Shaping a minibinder for a bacterial cupin domain-containing protein

This site on a bacterial cupin domain-containing protein mixes oily side chains with charges of both signs. A binder must cover the oily surface without stranding a charge away from water or a partner. Structures and binding outcomes here are computed predictions, not measurements.

Target sequence: MASAETKNFSSPDETREFKGKGRAEFLTVNGRPVSKGTFEPGWKWSVNLRPIAQTDSCQVEHLGYVISGRMRVVMDDGTQFEVGPDDLFALPPGHDAEVVGDETCVLVDFGQVGQYATPPAS

Starting binder: MSRRARRHSARERRFFRRVRRRMLRAARENGLDLSPEERRRIDDFVRKLERLDDIEDYGILFEMQFGPGAFELKAAFEETLAEFLQ

The two are predicted to dock like this:
């Protein structure tokens, strides 16, 4: 099955720049995708990613962990909350998000997507 | 406010058709259940590609549509894109 594997986001498998104000760095560790998002002050999904995604709100499911900085989340039903350092969060489809304040927000996204997150075929 | 459609060259239209075909094939060959919903998500992805002006945004769109872990679909897409960019 799997052997022990270690990787570091300082040497990502892939980097994708947002349309301004941040980037995502991707690693695959023992077949498990993980990303680290770096979101600069002023970043907002509906400003920086919606033009690309072409949806009213983000439809990706997330399980994430905030390393530093703060993010305000707005769900489609109007529910709002903030996440900050050491918070674990799970977001269903249908949300917007923006960096709060002047600190860069850094978080890890564990890649929890139901319909495409299948075990490797044997 | 409706989207602004632009006309595509014959080469671009072939690219979009090939993306659809190869992603559907990759899904079938790798044991994915091609439910009507999954087929619609691939169709929707191709429609969204047709609307983007900046080819550098194609990868971000893929991630927004399918999320992480869609390795076989991603490989099919990226190979087709690489051929188009030659």
């Amino acid at each position: 099955m799997a052997s022990a594997e270690t990787k570091n986001f300082s040497s990502p498998d892939e980097t994708r720049e947002f349309k301004g104000k941040g980037r995502a760095e991707f690693l695959t560790v023992n077949g498990r995708p993980v990303s680290k998002g770096t979101f600069e002050p002023g970043w907002k999904w509906s400003v920086n990613l919606r033009p690309i995604a072409q949806t009213d709100s983000c439809q990706v499911e997330h399980l994430g962990y905030v390393i530093s900085g703060r993010m305000r989340v707005v769900m489609d039903d109007g529910t709002q909350f903030e996440v900050g350092p050491d918070d674990l969060f799970a977001l269903p489809p249908g949300h917007d998000a923006e960096v709060v304040g002047d600190e860069t927000c850094v978080l890890v996204d564990f890649g929890q997507v139901g319909q495409y997150a299948t075990p490797p075929a044997s | 406010m409706s989207r602004r459609a632009r006309r595509h060259s014959a080469r671009e239209r072939r690219f979009f058709r090939r993306v659809r075909r190869r992603m559907l094939r990759a899904a079938r060959e790798n044991g994915l259940d091609l439910s009507p919903e999954e087929r619609r998500r691939i169709d929707d992805f191709v429609r969204k590609l047709e609307r983007l002006d900046d080819i550098e945004d194609y990868g971000i769109l893929f991630e927004m549509q399918f999320g992480p872990g869609a390795f076989e679909l991603k490989a099919a897409f990226e190979e087709t894109l690489a051929e188009f960019l030659q």

Each design is made from, and compared with, the reference: the best binder so far, initially the starting one.

With glycine in place of Asp57 and lysine in place of Ala70, how does the binder compare?

Prediction: It binds worse. Asp57, in the binder's third helix, forms a salt bridge with target Lys19 and rests against target Ile52; glycine scarcely reaches either. Lys70 finds no lasting partner, and binder Glu38 and Arg41 stop nestling against target Tyr116. Either mutation could be responsible.

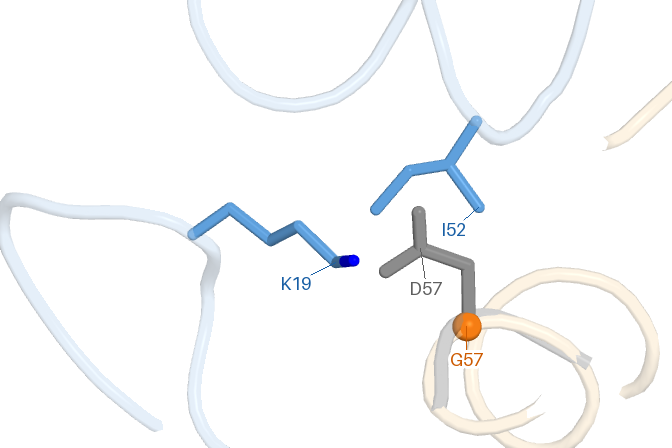
Glycine in place of Asp57 near target Lys19 and Ile52, with the old side chain gray, the new orange and target residues blue. Dashes in these pictures mark polar contacts in a single prediction; the description keeps to bonds found in a majority of the models.

How does binding shift, if at all, with arginine in place of Glu78?

Prediction: It doesn't shift appreciably. In the binder's fourth helix, Glu78 pairs with target Arg16 but lies near the like-charged target Glu14. Arginine reverses this arrangement, so attraction and repulsion probably just trade places.

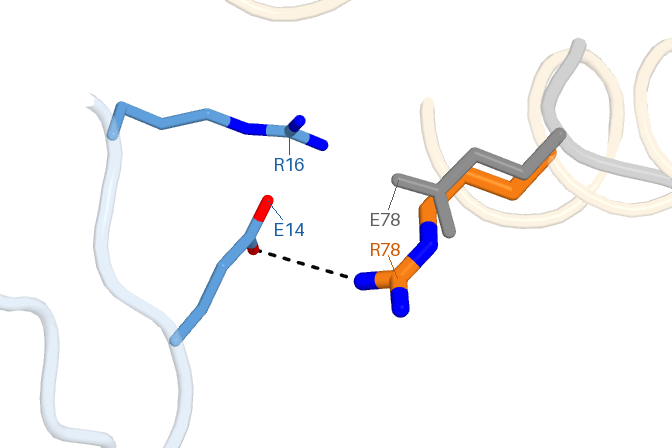
Arginine in place of Glu78, with target Glu14 and Arg16.

Gain, loss or no change from asparagine in place of Arg51?

Prediction: No change. Arg51, in the binder's second helix, only grazes target Gln54. Asparagine hydrogen-bonds to it, but small losses elsewhere, including binder Leu61's contact with target Ala53, may offset this.

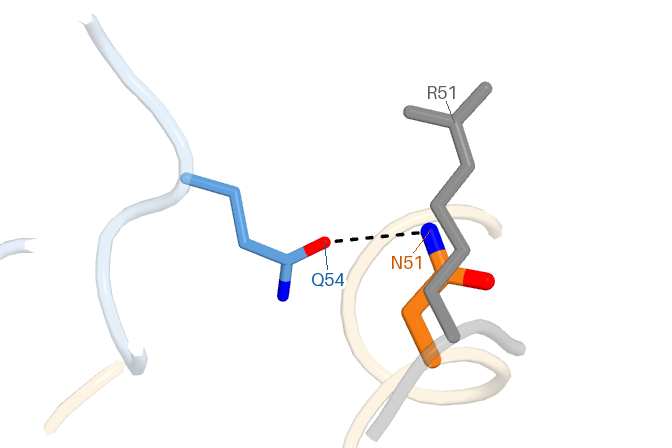
Asparagine in place of Arg51, with target Gln54.

Does asparagine in place of Asp54 make binding tighter or looser?

Prediction: Neither; it binds about as well. Neutralizing this binder loop residue removes a salt bridge to target Lys19, suggesting that this bridge is dispensable while binder Asp57 remains to pair with the lysine.

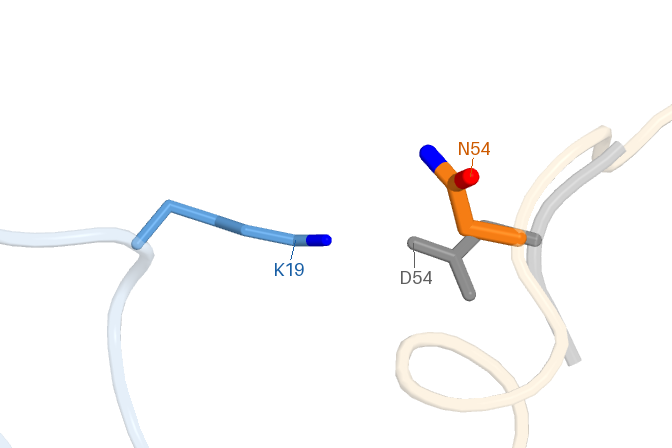
Asparagine in place of Asp54, with target Lys19.

Is glycine in place of Arg51 favourable for binding?

Prediction: No, unfavourable. Little contact is lost: a faint touch on target Gln54, and binder Pro68's contact with target Gly111. Since asparagine is tolerated here, glycine's flexibility may be loosening the helix.

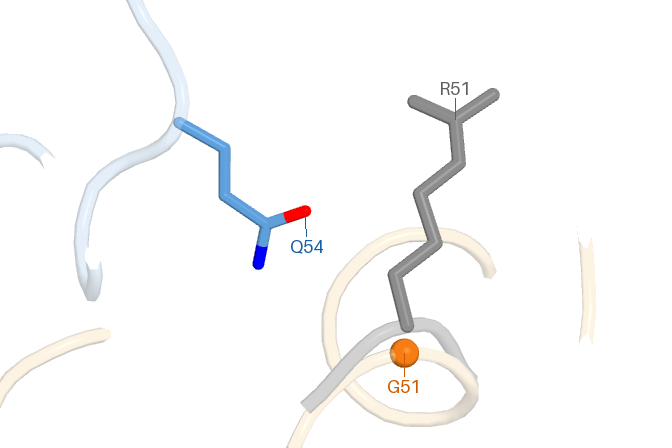
Glycine in place of Arg51, with target Gln54.

Would phenylalanine in place of Leu52, with leucine in place of Phe71, help or hurt?

Prediction: Hurt, badly. In the reference, binder Leu52 leans on target Ile52, and binder Phe71 covers target Thr28 and Pro33. The variant cannot be placed reliably. Both mutations preserve oiliness, so shape may matter at one or both positions.

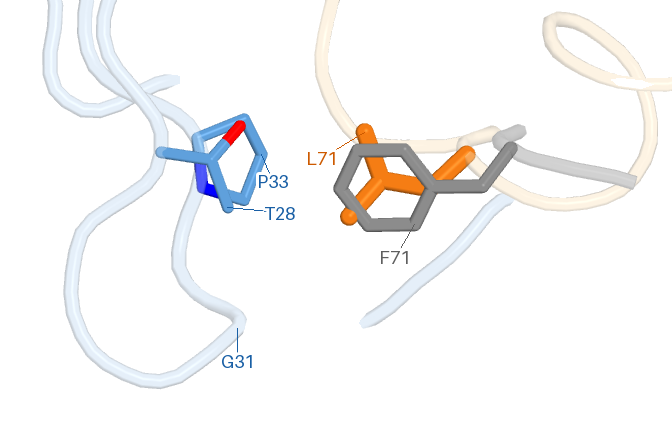
Leucine in place of Phe71, with target Thr28, Gly31 and Pro33.

Following leucine in place of Asp57 and arginine in place of Phe66, how does binding compare?

Prediction: It is far worse, with no trustworthy bound structure. Leucine cannot keep Asp57's salt bridge to target Lys19, and arginine puts a charge where a third-helix ring meets target Tyr116. This design cannot separate the two effects.

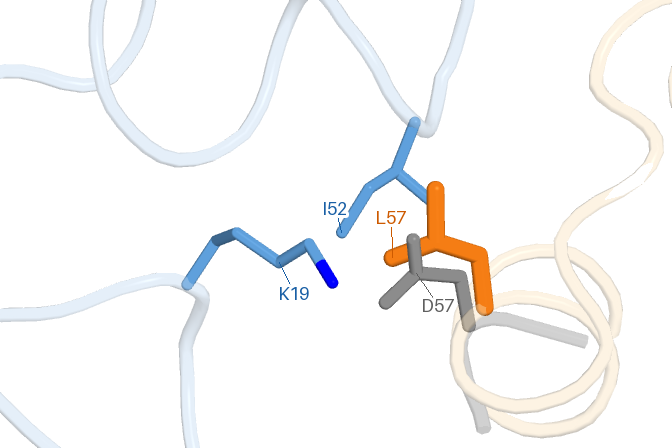
Leucine in place of Asp57, overlaid on the reference pose, with target Lys19 and Ile52.

Does binding shift with asparagine in place of Lys48?

Prediction: It shifts sharply downward, and the binder's placement becomes uncertain. From the second helix, Lys48 hydrogen-bonds to the backbone of target Ala53, lies along target Gln54 and bonds to it through its own backbone. Asparagine is probably too short to reproduce this fit.

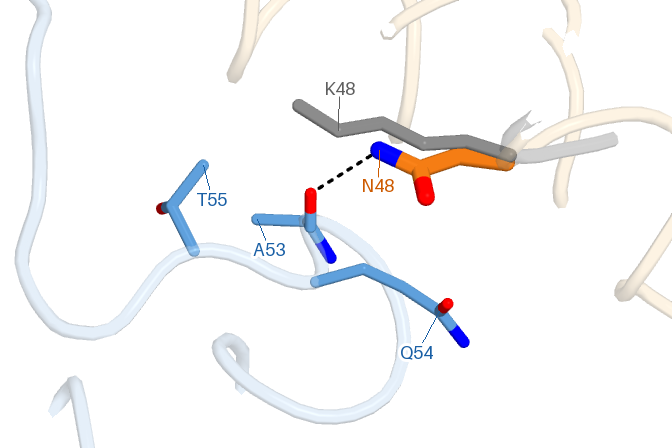
Asparagine in place of Lys48, with target Ala53, Gln54 and Thr55.

Gain, loss or no change from asparagine in place of Gly59 and aspartate in place of Ala70?

Prediction: Loss. Like glycine, Asn59 in the third helix merely brushes target Arg16, while Asp70 gives up the loop's faint contact with target Tyr116. The binder shifts, and its Glu38 and Arg41 no longer lie against that tyrosine. Neither mutation can be singled out.

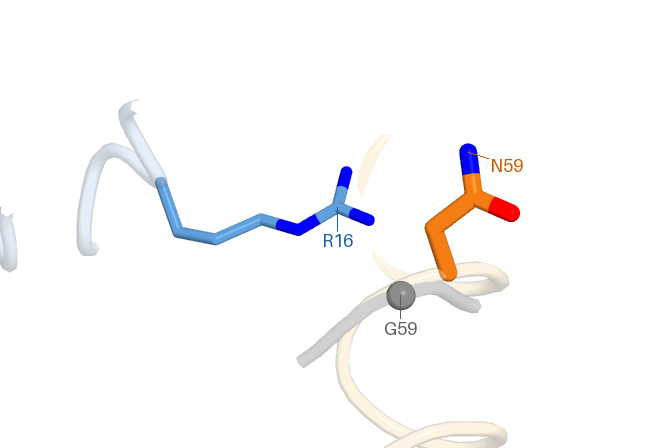
Asparagine in place of Gly59, with target Arg16.

With alanine in place of Glu50 and aspartate in place of Glu63, is binding tighter or looser?

Prediction: Tighter, and this design becomes the reference. Binder position 50 has no persistent contact either way. In the third helix, the shorter Asp63 exchanges Glu63's contact with target Phe26 for a salt bridge to target Arg16, though it remains near target Glu14. Binder Pro68 now meets Phe26. The bridge is a plausible cause, but the mutations are not tested separately.

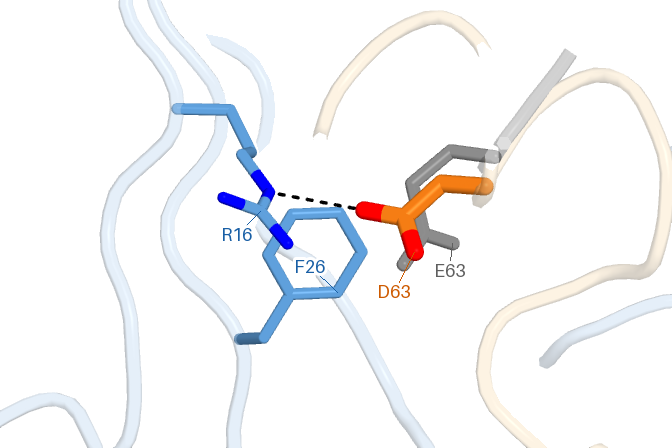
Aspartate in place of Glu63, with target Arg16 and Phe26.

Are serine in place of Lys48 and glutamate in place of Asp57 favourable together?

Prediction: No, strongly unfavourable, and no dependable pose emerges. Glutamate keeps the charge facing target Lys19 but lengthens its reach. Serine lacks lysine's long chain beside target Gln54, which could suffice to explain the loss, given the asparagine result at 48.

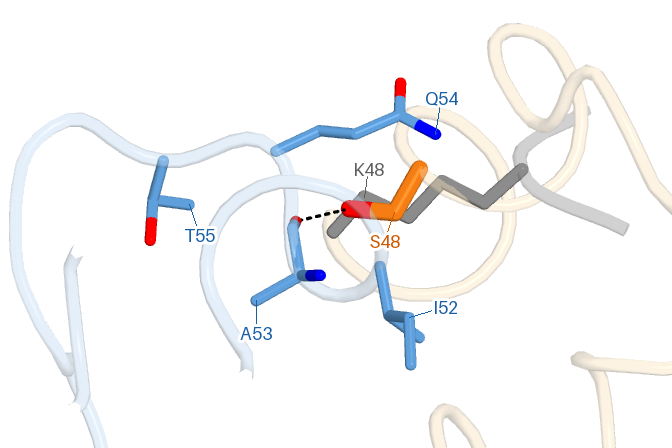
Serine in place of Lys48, with target Ile52, Ala53, Gln54 and Thr55.

Would methionine in place of Pro68 help or hurt?

Prediction: Help; this becomes the reference, retaining Ala50 and Asp63. From a binder loop, proline touches target Phe26 and Pro33. Methionine also reaches target Val34, Ser35 and Asp109, its flexible, nonpolar chain apparently filling space along the strands. Binder Gly59 gains a backbone hydrogen bond to target Arg16, and binder Ile60 meets target Phe18.

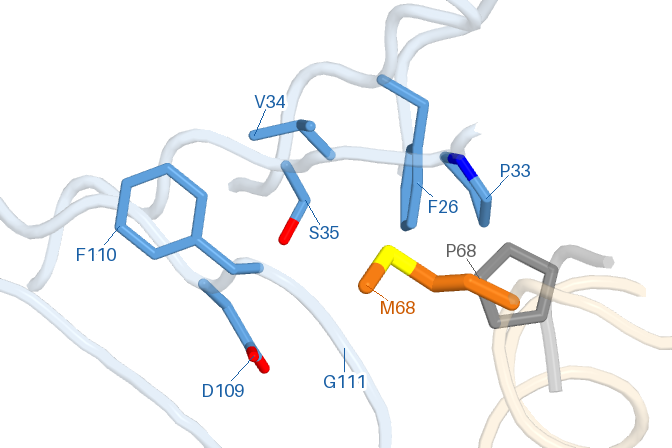
Methionine in place of Pro68, with target Phe26, Pro33, Val34, Ser35 and Asp109.

With arginine in place of Phe66 alone, how does the binder compare?

Prediction: It binds far worse and cannot be positioned with confidence. Binder Phe66 has no consistent target contact in this reference, so contacts do not explain the loss; perhaps the ring supports the binder's fold. This mutation might also account for the earlier result with leucine at 57.

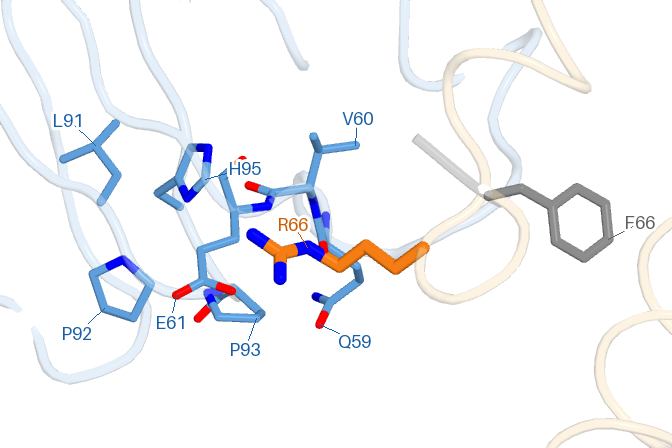
Arginine in place of Phe66, overlaid on the reference pose, with target residues including Val60, Glu61, Leu91 and Pro92.

How does binding shift with phenylalanine in place of Asp57 and aspartate in place of Gly69?

Prediction: It shifts far downward. Phe57 lies against target Lys19 and Ile52 but offers no charge, and the loop's Asp69 only skims the target. The binder moves, losing its Asp54 bridge to Lys19, its Ile60 contact with target Phe18 and its Met64 contact with target Trp45. Leaving Lys19 unpaired may contribute, though either mutation could drive the movement.

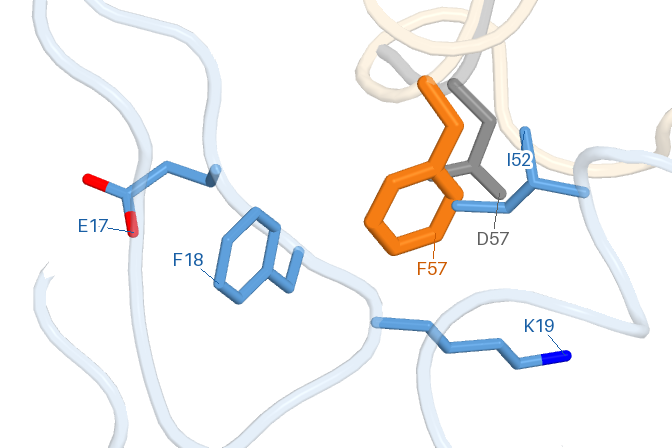
Phenylalanine in place of Asp57, with target Glu17, Phe18, Lys19 and Ile52.

Gain, loss or no change from arginine in place of Lys48 and glutamate in place of Asp54?

Prediction: Loss. Arg48 preserves lysine's contacts with target Gln54, whereas Glu54 loses the bridge to target Lys19. Since asparagine at binder position 54 loses that bridge harmlessly, the extra bulk of either new residue may be the cause.

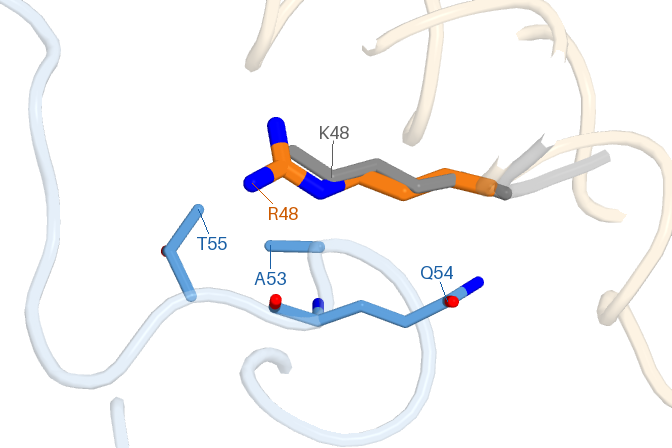
Arginine in place of Lys48, with target Ala53, Gln54 and Thr55.

Do proline in place of Met68 and arginine in place of Lys74 tighten or loosen binding?

Prediction: They loosen it greatly. Like lysine, Arg74 in the fourth helix pairs with target Glu14 while sitting near target Arg16. Proline keeps only target Pro33 from methionine's patch, and binder Gly59 loses its bond to Arg16. The reversal at 68 probably matters, though arginine may add to the cost.

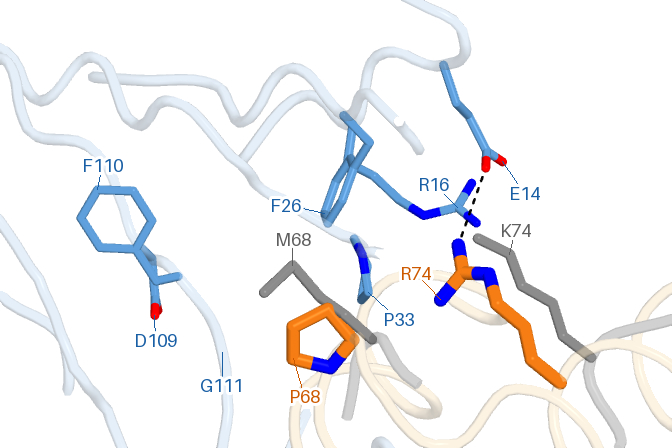
Proline in place of Met68 and arginine in place of Lys74, with target Glu14, Arg16, Phe26 and Pro33.

Is threonine in place of Lys48 a favourable change?

Prediction: No, strongly unfavourable. Threonine still touches target Gln54, but the backbone hydrogen bond disappears. Its short, branched side chain suits helices poorly and may misalign the binder's backbone.

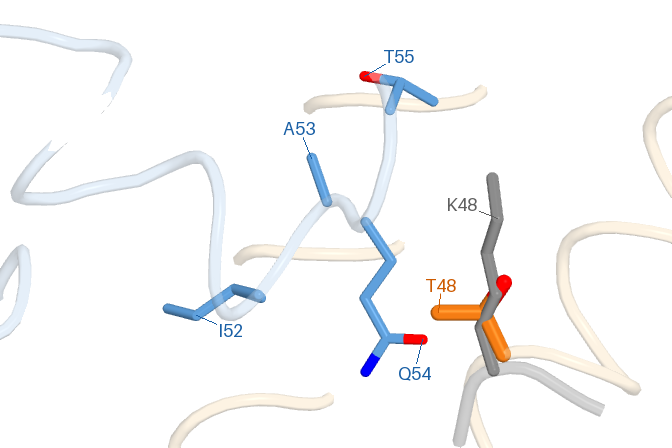
Threonine in place of Lys48, with target Ile52, Ala53, Gln54 and Thr55.

Would glutamate in place of Met68 help or hurt?

Prediction: Hurt. Glutamate keeps contact with target Phe26 and Pro33 and hydrogen-bonds to target Ser35, but brings negative charge close to target Asp109. Binder Gly59's bond to target Arg16 also goes. Repulsion and reduced nonpolar contact probably outweigh the new bond.

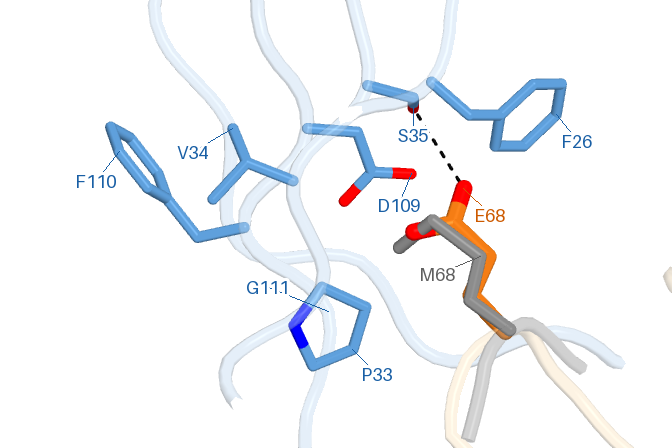
Glutamate in place of Met68, with target Phe26, Pro33, Ser35 and Asp109.

The best design overall carries Ala50, Asp63 and Met68. It is predicted to bind far better than the starting binder, with a confidently modelled interface.

Its sequence: MSRRARRHSARERRFFRRVRRRMLRAARENGLDLSPEERRRIDDFVRKLARLDDIEDYGILFDMQFGMGAFELKAAFEETLAEFLQ

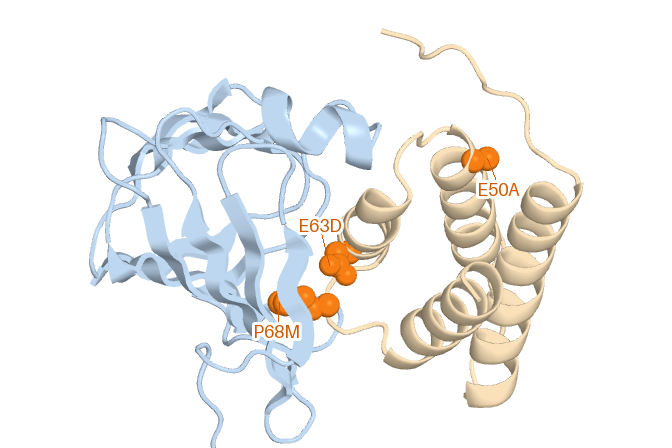
The final complex, with the target pale blue, the binder pale orange and side chains differing from the start as orange spheres.

For this target, the predictions favor a long, uncharged side chain, methionine, at binder position 68, spanning target Phe26, Pro33 and their neighbours. They favor lysine at 48, beside target Gln54, and aspartate at 63, facing target Arg16, although Asp63 is introduced only alongside Ala50. Binder Asp57, paired with target Lys19, seems worth keeping, but is never mutated alone. Nonpolar binder residues complete the modelled interface: Leu52, Ile60 and Leu61 around target Ile52, Met64 against target Trp45, and Phe71 over target Thr28 and Pro33.

On the binder, the predictions argue against short side chains at 48, glycine at 51, arginine at 66, and acid or proline at 68. They tolerate asparagine at 51 or 54, and either charge at 78, where target Glu14 and Arg16 each offer a partner.